The binder covered a patch of loops and neighbouring strands on an F5/8 type C domain-containing protein from Methanobrevibacter sp. This surface offered a leucine and a proline for nonpolar packing, glutamates for charge pairing, and small polar side chains and exposed backbone for hydrogen bonding.

Target sequence: MLISRMDAKLHFGESGAYGNAGTFASANVIKLDKAQAGRMRCEIKQTVTATAGTSVVFAVQGSDDNSSWTTVEESPSVLTANLTAGKTFSVAVPPSFNYTYIRVAAIGTGNFTAGKFDAWLDVYQGA

The binder was an antibody Fv, numbered here sequentially along each chain, and it began as: VH: QVQLQQSGPRLVRPSQTLSLTCAISGDSVTSKNVYWSWIRQSPSRGLEWLGRTIYNGKFYDDYAVSVKSRITVNPDTSRNQFTLQLNSVTPEDTALYYCARDTYGESSGTYYLDYWGQGTLVTVSS VL: QSALTQPASVSGSPGQSITISCTGTSSKYSYLYDVSWYQQHPDKAPKVLLYEDSKRPSGVSSRFSGSKSGNTASLTISGLQAEDQADYHCSSPRGAQGHVFGGGTKLTVL

All structures and effects described here were computed, and none was confirmed by experiment. In the starting model, the heavy chain gathered around target Leu79 and Thr54, the light chain lay over target Glu73 to Pro76, and both reached target Ser77. Each step was compared with the incumbent, the best design up to that point.

The first step put tyrosine in place of light Pro93 and alanine in place of light Arg94, both in CDR-L3. The proline had rested against target Pro76, and the arginine had formed a salt bridge with target Glu73. The result was a large predicted loss, and both mutations were dropped. The variant could not be placed reliably on the target. Either a looser loop or the missing charge pair could have been responsible.

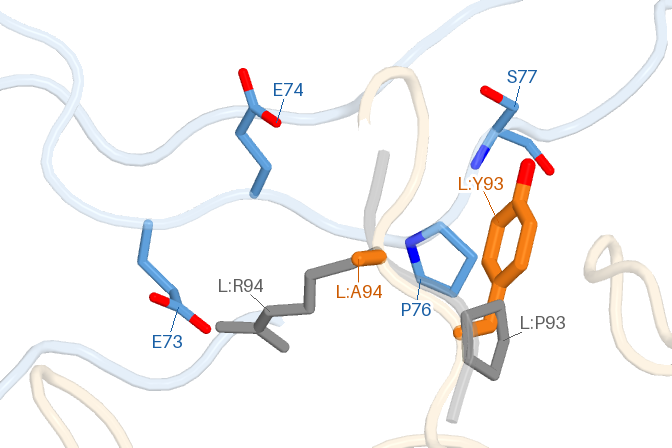
Tyrosine in place of light Pro93 and alanine in place of light Arg94, overlaid on the incumbent's pose, with old side chains gray, new ones orange, and target Glu73, Glu74, Pro76 and Ser77 blue. Each close-up shows one of several predicted models, with close polar atoms joined by dashes; the discussion ignores those that don't recur across predictions.

Next came phenylalanine in place of heavy Ser107, a CDR-H3 residue with no lasting target contact. Predicted affinity was lower, so the serine stayed. No dependable binding geometry emerged, and the contacts offered no explanation.

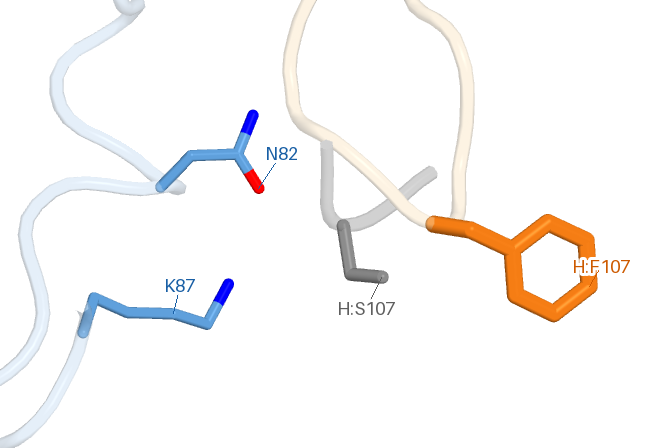
Phenylalanine in place of heavy Ser107, overlaid on the incumbent's pose near target Asn82 and Lys87.

The third step combined leucine in place of heavy Asn33, in CDR-H1, with asparagine in place of heavy Tyr104, in CDR-H3. Both original residues had packed against target Leu79. The tyrosine had also hydrogen-bonded to that residue's backbone and engaged target Asn82 through packing and hydrogen bonding. The variant was predicted to bind far worse and was set aside. Its placement was uncertain. Removing an aromatic ring from beside the target leucine was a plausible cost, but the two mutations could not be judged separately.

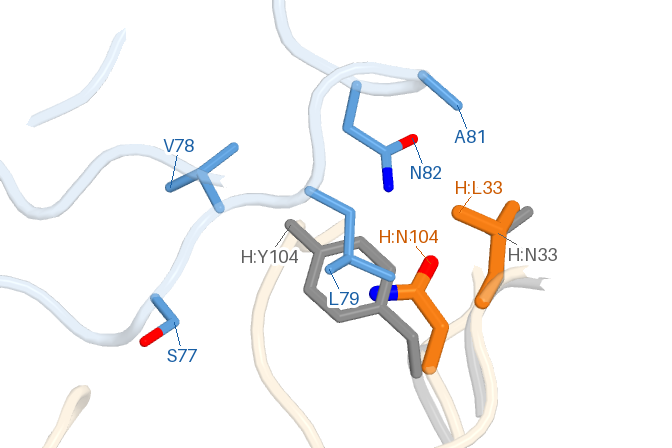
Leucine in place of heavy Asn33 and asparagine in place of heavy Tyr104, overlaid on the incumbent's pose around target Leu79 and Asn82.

The fourth step introduced glutamine in place of heavy Thr110, in CDR-H3, and arginine in place of light Ala96, in CDR-L3. The threonine had made no consistent contact, while the alanine had only grazed target Val57, Glu74 and Ser77. The predicted effect was positive, and this variant became the incumbent. Heavy Gln110 lay against target Pro76. Light Arg96 stretched over target Val57 and Ile107, formed a salt bridge with target Glu74, and hydrogen-bonded to the same glutamate through its own backbone. Arginine seemed suited to this spot, offering a long aliphatic stem to the nonpolar residues and a positive tip to the acid, although either mutation could have contributed. Among other shifts, heavy Tyr111 gained contact with target Leu79, and heavy Tyr104 parted from target Asn82.

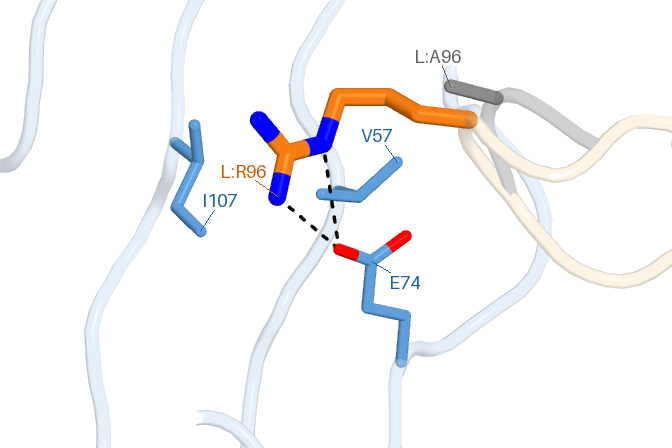
Arginine in place of light Ala96, with target Val57, Glu74 and Ile107.

Arginine in place of light Lys28, in CDR-L1, was then paired with alanine in place of light Arg96. The lysine had just brushed target Glu73, whereas Arg96 had held target Val57, Glu74 and Ile107. Predicted affinity was much lower, and the incumbent stood. The model gave no trustworthy arrangement of the complex. Loss of the packing and salt bridge of light Arg96 was the likelier cause, though this step alone could not establish it.

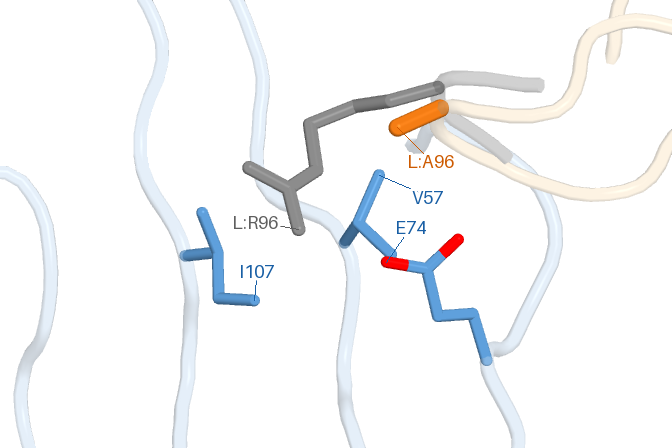
Alanine in place of light Arg96, with target Val57, Glu74 and Ile107.

The sixth step placed lysine in place of heavy Tyr60, whose ring in CDR-H2 had lain over target Thr109 and Gly110. This was a poorer predicted binder and was not kept. The Fv adopted a different pose, in which the lysine formed a salt bridge with target Asp64, hydrogen-bonded to the backbone of target Asn98, and packed against that residue and target Tyr99. The ring had probably helped to hold the original orientation, and the new contacts apparently did not compensate.

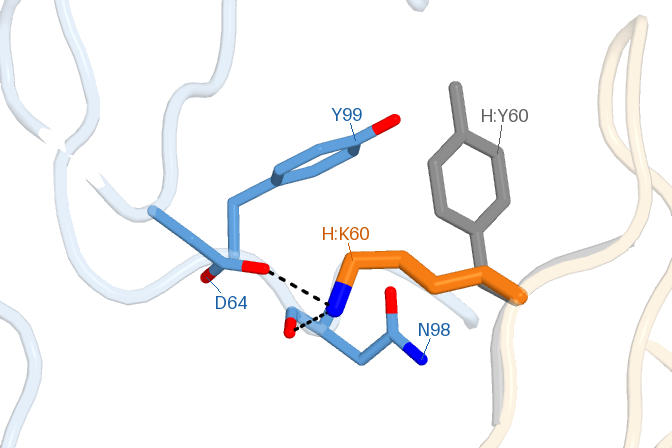
Lysine in place of heavy Tyr60, with the incumbent overlaid on the new pose beside target Asp64, Asn98 and Tyr99.

Phenylalanine in place of heavy Asn33 followed, again altering a side chain that had touched target Leu79. It brought a predicted loss, and the asparagine remained. With no well-defined complex, the cause was unclear, but the ring may have been too bulky despite its nonpolar neighbour.

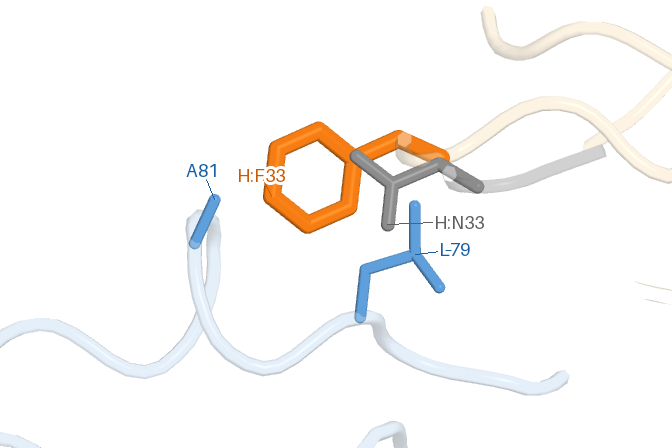
Phenylalanine in place of heavy Asn33, with target Leu79 and Ala81.

The eighth step put glutamate in place of heavy Asp102, a CDR-H3 residue without a regular partner on the target. The variant was predicted to bind better and took over as the incumbent. The glutamate found no regular partner either, and heavy Asn56 lost a hydrogen bond to the backbone of target Ala52. The contacts therefore did not explain the gain, which may have come from an adjustment within the loop.

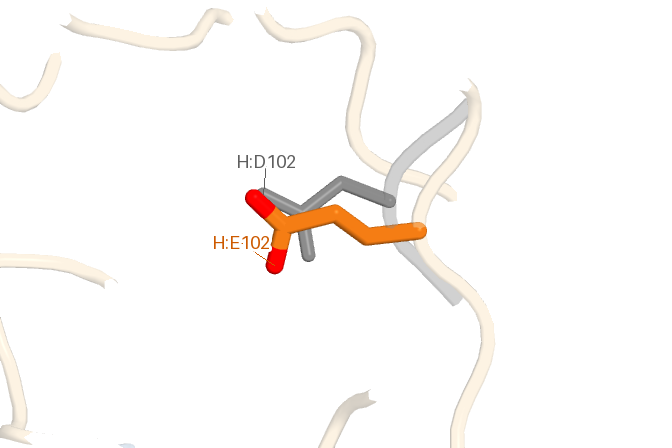
Glutamate in place of heavy Asp102, with no target residue near enough to be drawn.

In CDR-L1, the ninth step substituted tryptophan in place of light Tyr29, which had made no sustained contact with the target. The predicted effect was strongly negative, and the mutation was discarded. The variant had no reliable pose. Any role for the tyrosine was presumably indirect, perhaps in supporting its loop.

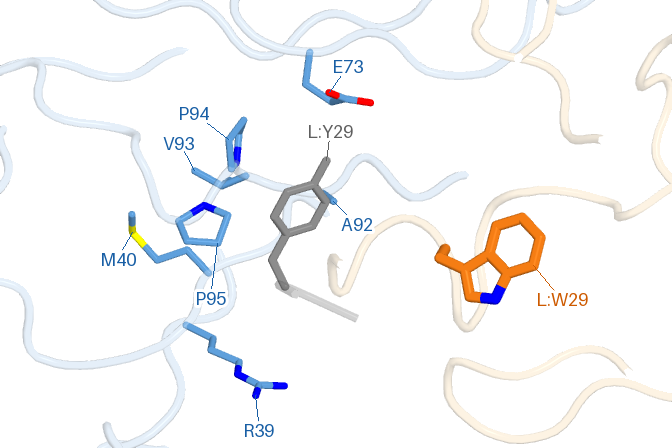
Tryptophan in place of light Tyr29, overlaid on the incumbent's pose near target Arg39, Glu73 and Ala92 to Pro95.

The tenth step tested phenylalanine in place of the same light Tyr29, removing only the hydroxyl. A large predicted loss followed, leaving the incumbent unchanged. Like the tyrosine, the phenylalanine did not steadily touch the target. Taken with the tryptophan result, this suggested that an aromatic ring was insufficient and that the hydroxyl mattered within the antibody, though no interface contact showed how.

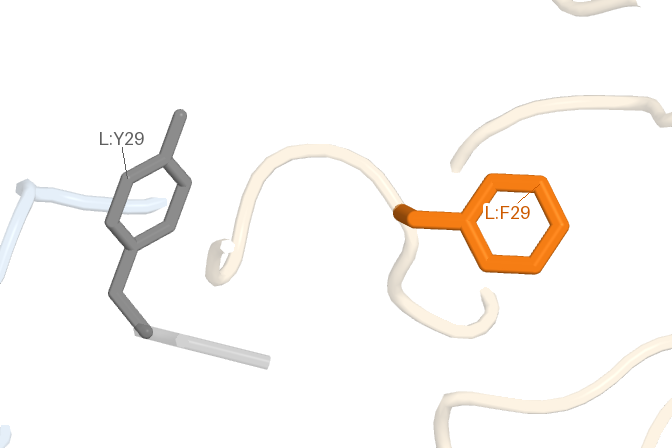
Phenylalanine in place of light Tyr29, with the incumbent overlaid on the variant's pose and no target residue close enough to appear.

Asparagine in place of light Tyr29 then accompanied phenylalanine in place of light Tyr33. Of these CDR-L1 residues, only Tyr33 had consistently met the target, at Pro76. The pair made a far poorer predicted binder, and neither was retained. Its position on the target was unresolved. Since the other replacements of light Tyr29 had been costly alone, the step said little about the hydroxyl of light Tyr33.

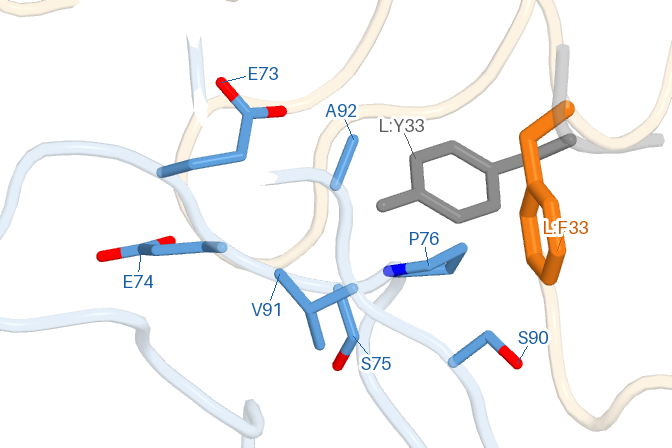
Phenylalanine in place of light Tyr33, overlaid on the incumbent's pose near target Glu73, Pro76 and Ala92.

The twelfth step examined arginine in place of light Lys28 by itself. In this incumbent, the lysine had no persistent target contact. Predicted affinity was essentially unchanged, and the lysine was kept. The arginine did form a salt bridge with target Glu73, but an exposed charge pair may barely repay the cost of shedding water. This neutral result, albeit in a slightly different background, pointed to removal of light Arg96 as the source of the loss in the fifth step.

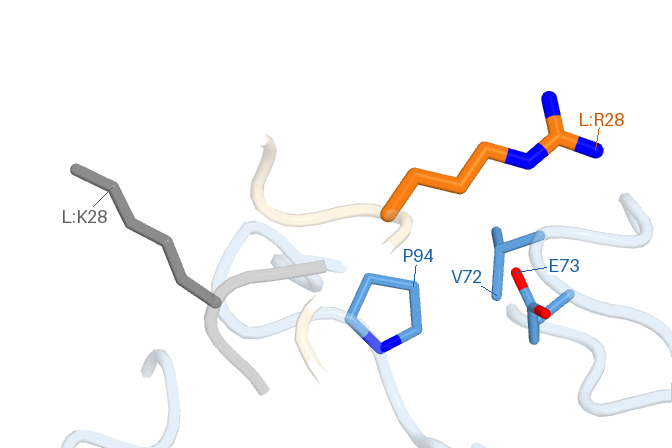
Arginine in place of light Lys28, with the incumbent overlaid on the variant's pose beside target Val72, Glu73 and Pro94.

The thirteenth step put leucine in place of heavy Tyr111, a CDR-H3 residue that had leaned on target Leu79. It produced a large predicted gain and was carried forward. The leucine itself only skimmed target Ser77 and Leu79, but its surroundings changed. Heavy Tyr35 packed against target Leu79 as heavy Asn33 withdrew from it, heavy Tyr104 returned to target Asn82, and heavy Asn56 recovered its hydrogen bond to the backbone of target Ala52. The smaller side chain probably allowed the heavy-chain loops to settle more closely onto the surface.

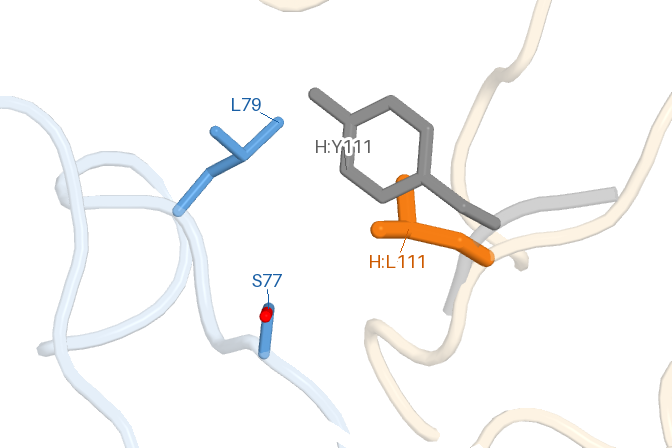
Leucine in place of heavy Tyr111, with target Ser77 and Leu79.

Leucine in place of heavy Tyr60 was next combined with lysine in place of light Gly95, in CDR-L3. The tyrosine had covered target Thr54, Thr109 and Gly110, and the glycine backbone had hydrogen-bonded to target Ser77. This variant was predicted to bind much worse and was rejected. No convincing complex was modelled. Leucine may have been a poor substitute for a flat ring, or lysine may have crowded a close backbone approach.

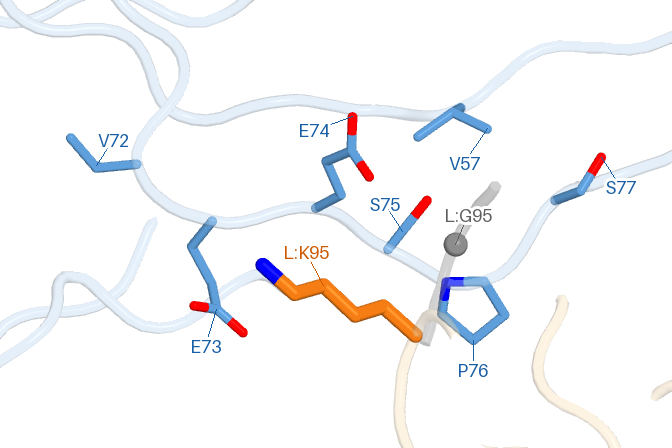
Lysine in place of light Gly95, with target Val57 and Val72 to Ser77.

The fifteenth step introduced proline in place of light Tyr33 and tryptophan in place of light Arg96. The tyrosine had packed against target Pro76 and hydrogen-bonded to target Glu73 and the backbone of target Ala92. The arginine had lain on target Val57 and paired with target Glu74. Predicted affinity was far lower, and the incumbent was retained. The binding mode was indeterminate. Proline could have distorted CDR-L1 and tryptophan could not supply a salt bridge, but their shares in the loss were unknown.

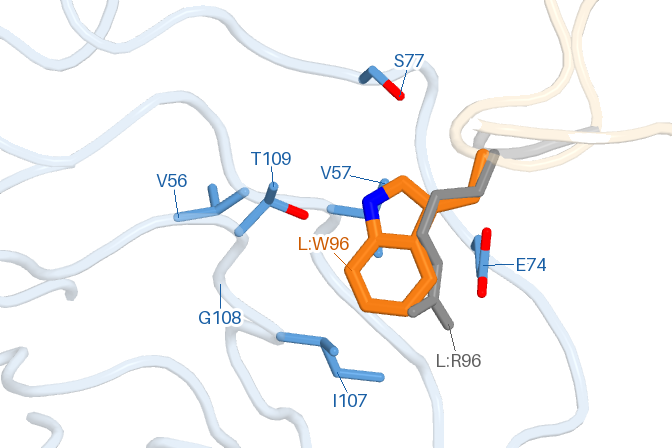
Tryptophan in place of light Arg96, overlaid on the incumbent's pose near target Val57, Glu74 and Ile107.

The best design in the series was the incumbent from the thirteenth step, a far better predicted binder than the start. It differed from the start in carrying heavy Glu102, heavy Gln110, heavy Leu111 and light Arg96.

Final sequence: VH: QVQLQQSGPRLVRPSQTLSLTCAISGDSVTSKNVYWSWIRQSPSRGLEWLGRTIYNGKFYDDYAVSVKSRITVNPDTSRNQFTLQLNSVTPEDTALYYCARETYGESSGQLYLDYWGQGTLVTVSS VL: QSALTQPASVSGSPGQSITISCTGTSSKYSYLYDVSWYQQHPDKAPKVLLYEDSKRPSGVSSRFSGSKSGNTASLTISGLQAEDQADYHCSSPRGRQGHVFGGGTKLTVL

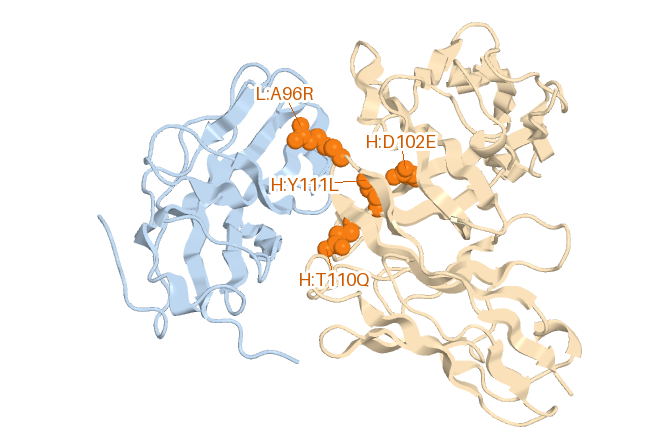
The whole final complex, with the target pale blue, the binder pale orange, and side chains that differ from the start as orange spheres.

Overall, the predictions favored aromatic packing on the target's loops, framed by polar contacts. In the confidently modelled final interface, heavy Tyr35 and Tyr104 met target Leu79, heavy Tyr60 covered target Thr54, Thr109 and Gly110, and heavy Ile54 and Asn56 added packing and hydrogen bonding around target Thr54. Heavy Gln110, light Tyr33 and light Pro93 surrounded target Pro76, while heavy Arg52 and the backbone of light Gly95 hydrogen-bonded to target Ser77. A long, positive side chain at light position 96 suited target Val57 and Glu74.

Positions with little direct contact also mattered, and there the predictions favored leucine over tyrosine at heavy 111, glutamate over aspartate at heavy 102, and tyrosine at light 29. They argued against phenylalanine at heavy 33 or 107 and lysine at heavy 60. On the weaker evidence of paired mutations, they also discouraged disturbing heavy Tyr104, light Tyr33 or light Pro93 to Gly95. An added salt bridge was not sufficient for a predicted gain, whereas a smaller side chain that appeared to let its neighbours fit brought a large one.